Student: The target is a Transposase IS200-like domain-containing protein from unclassified Candidatus Hydrogenedentes, possibly a single domain of it. Its sequence is: MMQSMVRRARTIITGFVHHIAHYSMDGRDVLTNTDDFKTYLEYLEKFSKKNGLSLWAYCLLPDHIRLVAVPRDVGALAAAVRDTHAAYAGYANWRGLTSGRVWKNRFSSCVLDDMFVWSAVRLVESLPVRLGLVKKAEKYRWSSAAPHCGLRQDAVLTASFPPPGVIENWPEWLAGAESESALEKRLLLNTRTGHPFGGTAFIEELEKQTGRILRPQKRGPKPRA
The binder is a nanobody, numbered like the target by simple position along the chain. The starting design is: QVQLQESGGGLVQAGGSLRLSCAASGSIDSFDYMGWYRQAPGKEREFVAGITLGGTTYYADSVKGRFTISRDNAKNTVYLQMNSLKPEDTAVYYCAVVNIAAILKNDDDDDGLLYWGQGTQVTVSS

Tutor: Every structure and every binding outcome we discuss is computed; none of it is measured in a laboratory.

Student: Does predicted binding rise after Leu104→Ile, in the binder's third CDR loop (CDR3)?

Tutor: Yes, it is predicted to rise, so the variant becomes the baseline. In the starting design, the binder's Leu104 rests against the target's Phe47 and Asp83, two helix residues. Ile104 rests against the same pair. Both side chains are greasy and equal in size, so the contacts alone don't explain the gain. Perhaps isoleucine's different branching fills the space beside Phe47 a little better.

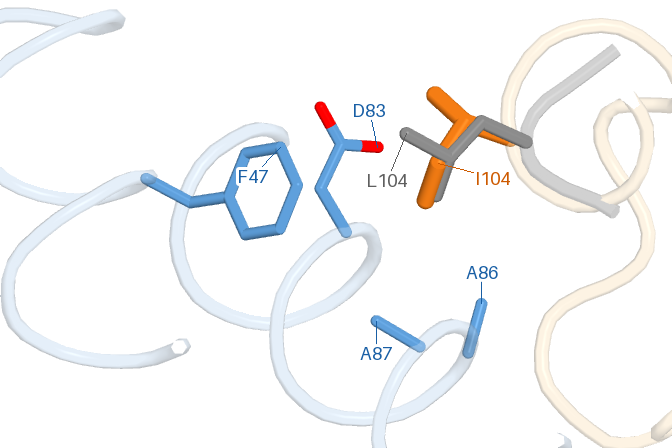
Close-up of Leu104→Ile in the binder, with the old side chain in gray, the new one in orange, and the target's Phe47, Asp83, Ala86 and Ala87 in blue. Here and below, any dashes link polar atoms that lie close in one sampled model; some don't hold up in repeat predictions, and the text doesn't count them.

Student: Next come Ile51→Phe in CDR2 plus Gly112→Thr in CDR3, made together. What is your verdict on the pair: a help, a hindrance, or neither for binding the target?

Tutor: A hindrance, and a large one by the predictions, so the baseline stays. In the baseline, the binder's Ile51 only grazes the target's Trp94, and Gly112 lies lightly against the target's Ala89, Gly90 and Asn93. With both replacements in place, the model no longer settles on a trustworthy way for the two proteins to meet. Both new side chains are larger, so crowding is a plausible cause. Since they arrive together, we can't say which one does the harm.

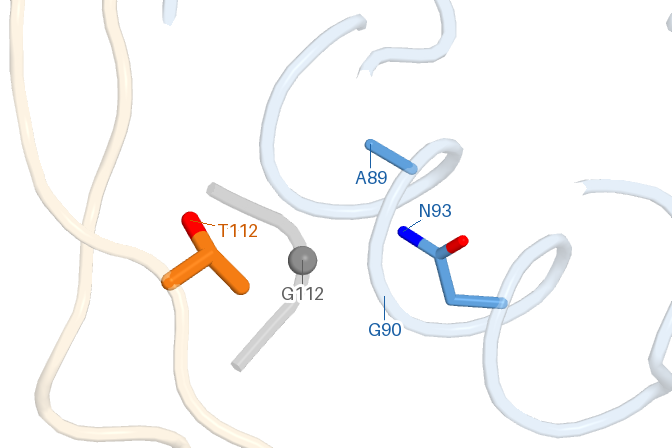
Close-up of Gly112→Thr, with the variant laid onto the earlier design's pose and the target's Ala89, Gly90 and Asn93 drawn.

Student: What is the effect of Asp109→Gly in CDR3 on predicted binding?

Tutor: Neutral; the variant ranks about the same, and the baseline is kept. The binder's Asp109 forms a salt bridge with the target's Arg82, negative charge against positive. Gly109 has no side chain to do that and makes only slight contact with Arg82 and Ala86. Losing an ionic pair might be expected to cost something, yet the prediction hardly moves. One inference is that this salt bridge contributes little overall.

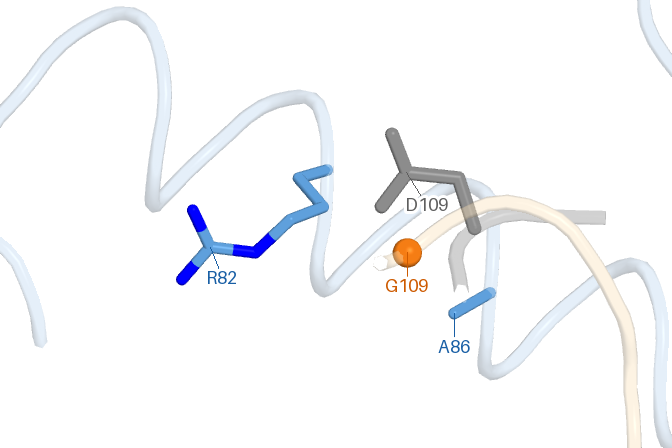
Close-up of Asp109→Gly in the binder, with the target's Arg82 and Ala86 drawn.

Student: Rank Val98→His, also in CDR3, against the baseline: which is predicted to bind the target more strongly?

Tutor: The baseline, by a large margin in the predictions, so it stays. The binder's Val98 sits against the target's Trp94, a small greasy side chain on a broad aromatic one. Once histidine takes its place, the predicted complex loses any dependable arrangement. Histidine is both bulkier and more polar than valine, and either property could disturb this contact.

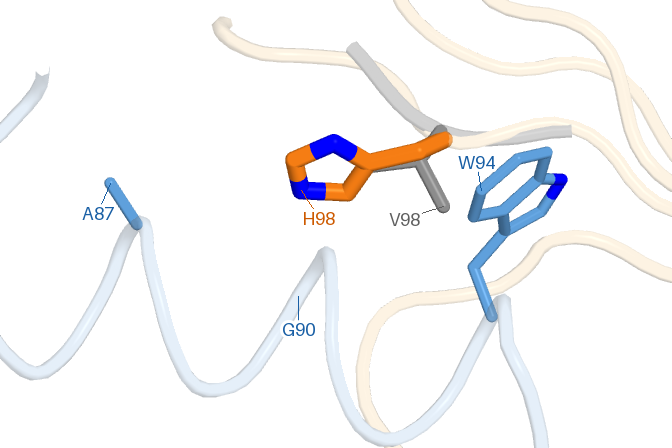
Close-up of Val98→His, with the variant laid onto the earlier design's pose and the target's Ala87, Gly90 and Trp94 drawn.

Student: Back to position 109. Good or bad for predicted binding: Asp109→Tyr?

Tutor: Neither good nor bad; it is predicted to be about level, and the baseline is unchanged. The salt bridge from the binder's Asp109 to the target's Arg82 disappears here too, but Tyr109 lays its large aromatic side chain against Arg82 and Ala86 instead. With glycine and tyrosine both level with aspartate, the position seems tolerant: charge, bulk and near absence of a side chain all give much the same result.

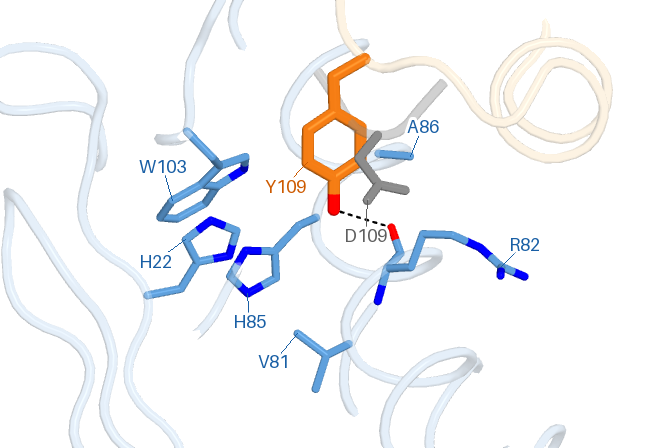
Close-up of Asp109→Tyr in the binder, with the target's His22, Val81, Arg82, His85, Ala86 and Trp103 drawn.

Student: Does predicted binding rise after Asp107→Asn, two positions earlier in CDR3?

Tutor: Yes, it is expected to rise, and this variant is the new baseline, carrying Ile104 and Asn107 together. The binder's Asp107 has no lasting contact with the target. Asn107, nearly the same size but uncharged, settles against the target's Arg82. That added contact may account for the gain, though the experience at position 109 warns against crediting every contact with Arg82.

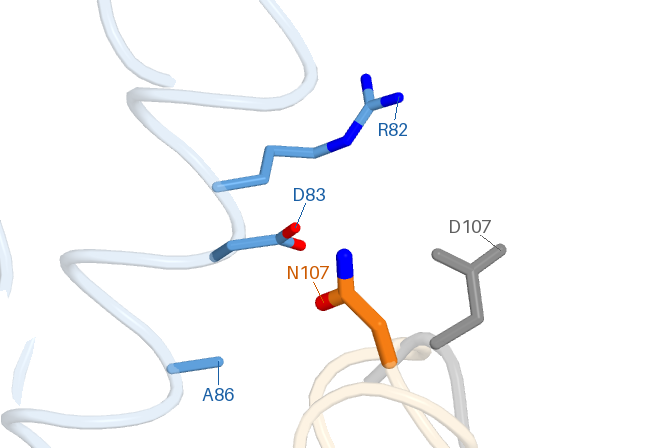
Close-up of Asp107→Asn in the binder, with the target's Arg82, Asp83 and Ala86 drawn.

Student: What about Ala102→Leu in CDR3: a help, a hindrance, or neither for binding the target?

Tutor: Neither, really; the predictions place it about level, and the baseline stays. The binder's Ala102 has no stable contact with the target, and Leu102 doesn't gain one. Elsewhere, the side chain of the binder's Asp111 loses its hydrogen bond to the backbone of the target's Arg101, without visible cost. Extra greasy bulk probably brings little when it doesn't reach the target.

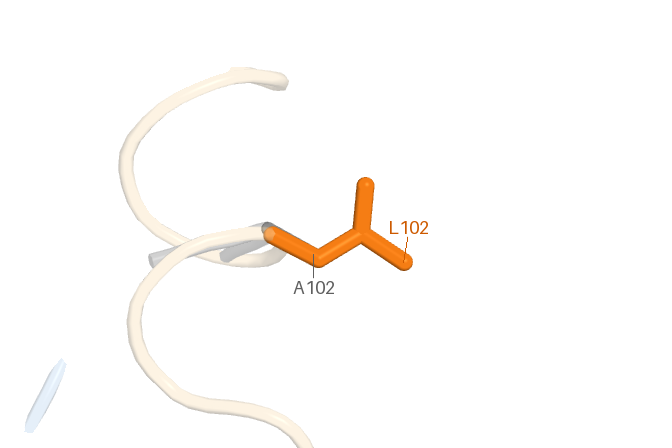
Close-up of Ala102→Leu in the binder, where no target residue is close enough to be drawn.

Student: And the neighboring residue: what is the effect of Ile103→Leu on predicted binding?

Tutor: Neutral, with the variant ranking about the same, so the baseline is retained. The binder's Ile103 lies against the target's Ala86, and Leu103 does the same. Swapping one greasy side chain for another of equal size plausibly preserves what matters here. The binder's Asp111 again loses its hydrogen bond to the backbone of Arg101, along with its contact with the target's Gly100, and again the ranking doesn't suffer.

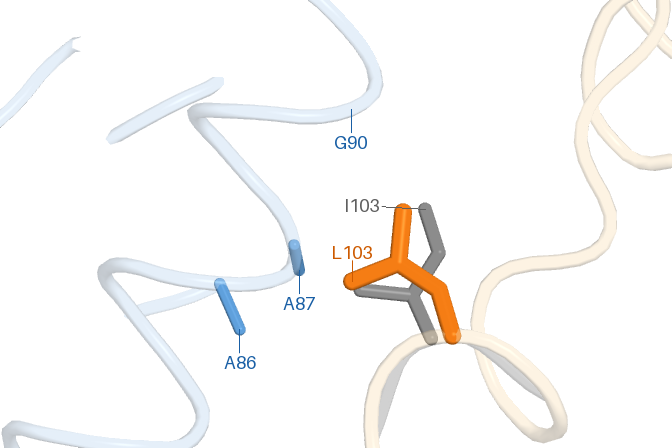
Close-up of Ile103→Leu in the binder, with the target's Ala86, Ala87 and Gly90 drawn.

Student: Then consider Asp111 itself. Rank Asp111→Tyr against the baseline: which is predicted to bind more strongly?

Tutor: Neither; they look equivalent in the predictions, and the baseline is kept. In the baseline, the binder's Asp111 touches the target's Gly100 and Arg101, and its side chain hydrogen-bonds to the backbone of Arg101. Tyr111 gives all that up, while its own backbone forms a hydrogen bond to the target's Asn93. One contact may simply make up for the other, and a charged side chain doesn't appear essential here.

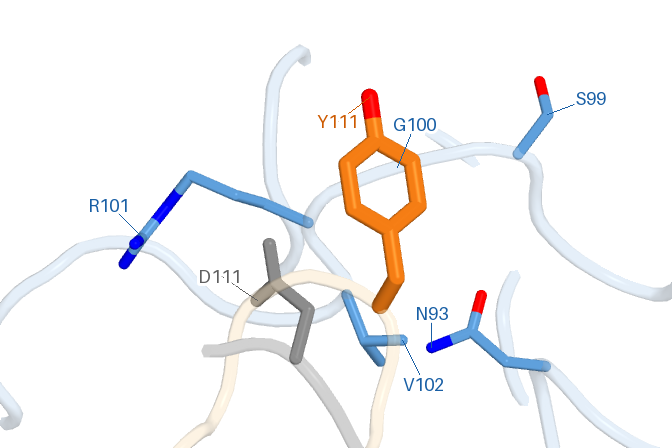
Close-up of Asp111→Tyr in the binder, with the target's Asn93, Ser99, Gly100, Arg101 and Val102 drawn.

Student: Good or bad for predicted binding: Ile104→Val plus Leu114→Tyr, both in CDR3?

Tutor: Bad, and by a wide margin as modelled; the baseline stays. The binder's Ile104 contacts the target's Phe47 and Asp83, while Leu114 covers part of the target's Asn93 and Trp94. With the pair replaced, the prediction offers no reliable docked arrangement. Valine is smaller than isoleucine, and tyrosine is larger and more polar than leucine, so either change could be the culprit. This variant can't separate them.

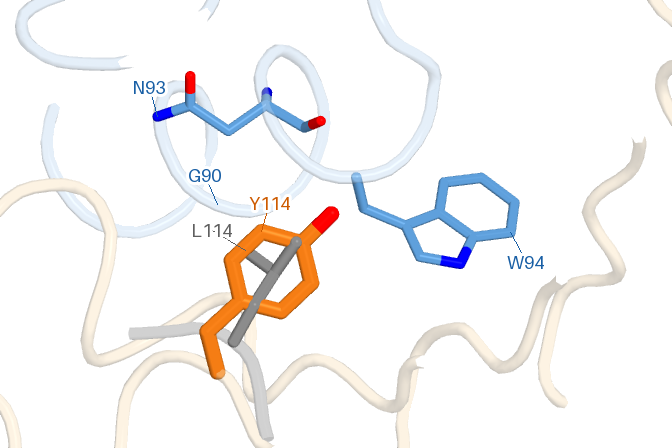
Close-up of Leu114→Tyr, with the variant laid onto the earlier design's pose and the target's Gly90, Asn93 and Trp94 drawn.

Student: Does predicted binding rise after Ile100→Trp in CDR3?

Tutor: No, it is predicted to fall sharply, and the baseline is unchanged. The binder's Ile100 nestles against the target's Tyr43 and Ala87. With tryptophan there, the model can't place the binder with any assurance. This replacement stands alone, so the loss belongs to it. Tryptophan is greasy too, which suggests that its much greater size is the problem.

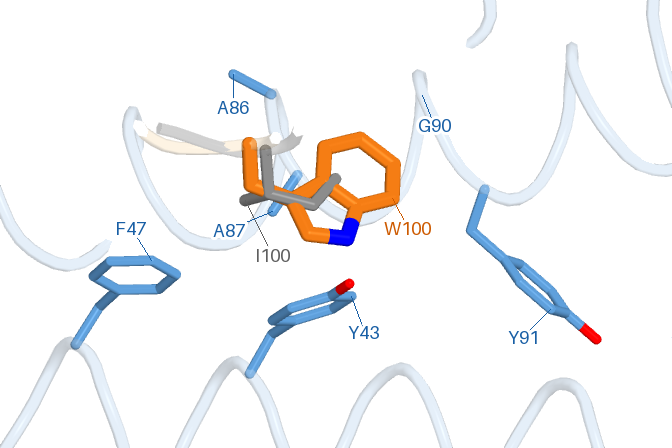
Close-up of Ile100→Trp, with the variant laid onto the earlier design's pose and the target's Tyr43, Phe47, Ala86, Ala87, Gly90 and Tyr91 drawn.

Student: The same position changes again in Ile100→Pro plus Ile103→Val. Would you call the pair a help, a hindrance, or neither for binding the target?

Tutor: A hindrance, again a large one in the predictions, so the baseline stays. The binder's Ile100 touches the target's Tyr43 and Ala87, and Ile103 touches Ala86. After both replacements, no dependable interface is predicted. Proline stiffens the backbone, and valine is smaller than isoleucine; either might contribute. The earlier Ile103→Leu shows that position 103 accepts one other greasy residue, but doesn't clear valine.

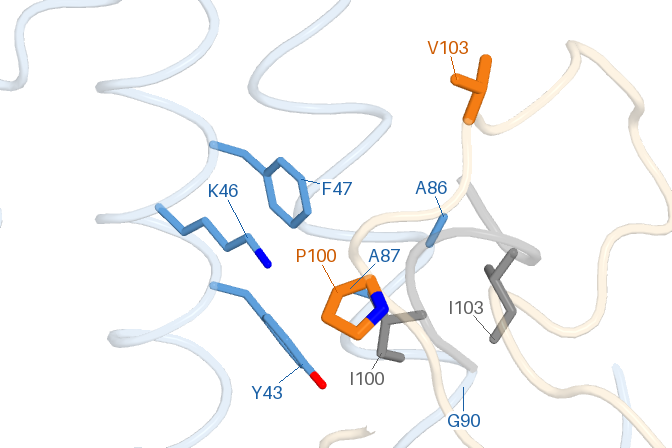
Close-up of Ile100→Pro plus Ile103→Val in the binder, with the target's Tyr43, Lys46, Phe47, Ala86, Ala87 and Gly90 drawn.

Student: What is the effect of Ile104→Lys on predicted binding?

Tutor: Negative, and strongly so; the baseline is kept. The binder's Ile104 sits by the target's Phe47 and Asp83. Lysine's positive charge might seem a match for Asp83, but the modelled complex loses its credible arrangement. A likely reason is that a charged side chain is poorly suited to a place beside greasy Phe47. Here the replacement is alone, so the loss is its own.

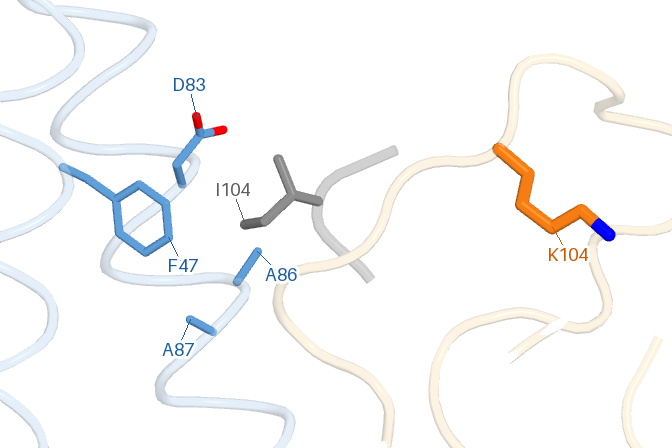
Close-up of Ile104→Lys, with the variant laid onto the earlier design's pose and the target's Phe47, Asp83, Ala86 and Ala87 drawn.

Student: Rank Tyr33→Thr in CDR1 plus Ile104→Val against the baseline: which is predicted to bind more strongly?

Tutor: The baseline, by a large predicted margin, so it remains. The binder's Tyr33 hydrogen-bonds to the target's Tyr43 and lies against Tyr91 and Trp94; Ile104 keeps its contacts with Phe47 and Asp83. With both replaced, the model finds no convincing pose. Threonine lacks tyrosine's aromatic ring, a plausible loss beside Tyr91 and Trp94. Yet Ile104→Val has now appeared in two poor pairs and never alone, so the blame stays shared.

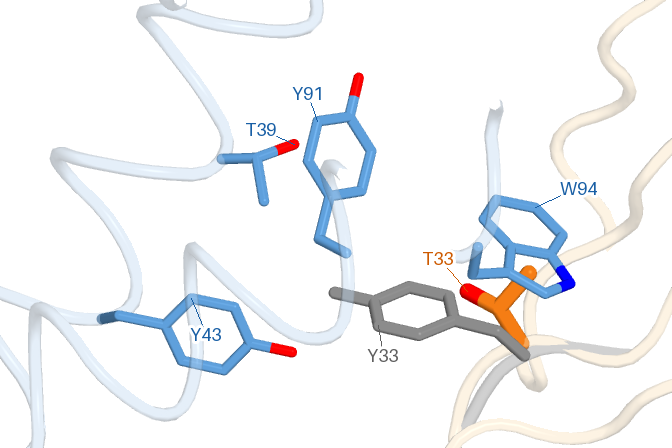
Close-up of Tyr33→Thr, with the variant laid onto the earlier design's pose and the target's Thr39, Tyr43, Tyr91 and Trp94 drawn.

Student: Good or bad for predicted binding: Val98→Pro?

Tutor: Bad, with a large predicted drop, and the baseline stays. The binder's Val98 meets the target's Trp94, and the proline variant yields no pose to trust. Proline is greasy, unlike histidine, so low polarity alone isn't enough at this position. Its rigid ring may keep the loop from adopting the shape that valine allows.

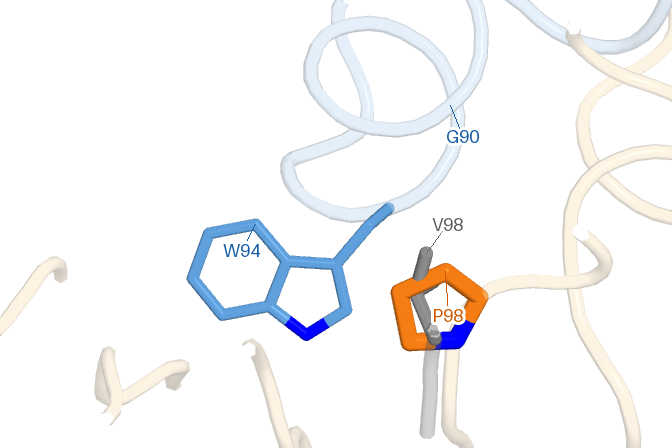
Close-up of Val98→Pro, with the variant laid onto the earlier design's pose and the target's Gly90 and Trp94 drawn.

Student: Does predicted binding rise after Gly54→Ser in CDR2 plus Ala96→Gly in CDR3?

Tutor: Yes, it is predicted to rise, and the variant becomes the baseline. The contacts don't explain why. The binder's residue 54 has no steady contact with the target before or after, and Ala96 merely brushes Trp94, a touch that Gly96 loses. The side chain of the binder's Tyr37 also loses hydrogen bonds to the backbone of the target's Asn93 and Gly96, and Asp111 loses its contact with Gly100. Nor can the gain be assigned to either replacement.

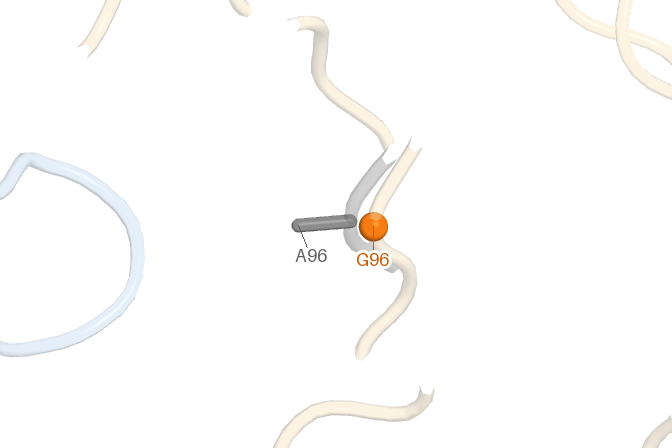
Close-up of Ala96→Gly in the binder, where no target residue is close enough to be drawn.

Student: Which design is best overall, and how does it compare with the start?

Tutor: It is this latest baseline, carrying Leu104→Ile, Asp107→Asn, Gly54→Ser and Ala96→Gly. It is predicted to bind far better than the starting design, though confidence in its modelled interface is only moderate. Its sequence is: QVQLQESGGGLVQAGGSLRLSCAASGSIDSFDYMGWYRQAPGKEREFVAGITLSGTTYYADSVKGRFTISRDNAKNTVYLQMNSLKPEDTAVYYCGVVNIAAIIKNNDDDDGLLYWGQGTQVTVSS

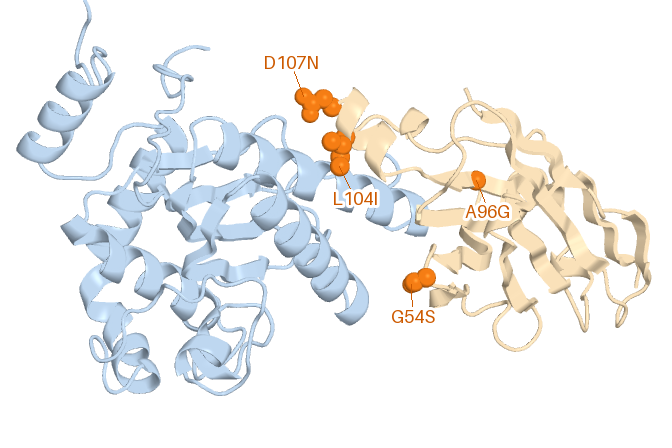
The whole final complex, with the target in pale blue, the binder in pale orange, and the side chains that differ from the start as orange spheres.

Student: So what does this target want from a binder?

Tutor: The predictions favor a greasy CDR3 surface against the target's helices. At position 98, keep valine against Trp94; histidine and proline both fare badly. At 100, keep isoleucine beside Tyr43 and Ala87, and avoid tryptophan; proline is suspect, though tested only in a pair. At 103, isoleucine or leucine suits Ala86. At 104, isoleucine is favored over leucine beside Phe47 and Asp83; avoid lysine, and treat valine with caution.

Around that core, Tyr33 offers an aromatic ring and a hydrogen bond, and Leu114 covers Trp94. Both look worth keeping, but each was replaced only alongside Ile104→Val. Tyr37, Phe47 and Tyr58 of the binder also touch the target around Trp94 and Arg95, but remain untested.

Near Arg82, asparagine at 107 is favored, while 109 tolerates aspartate, glycine or tyrosine. Position 111 accepts aspartate or tyrosine. The broader lesson is to protect the close greasy contacts first, and not to assume that every salt bridge or hydrogen bond improves predicted binding.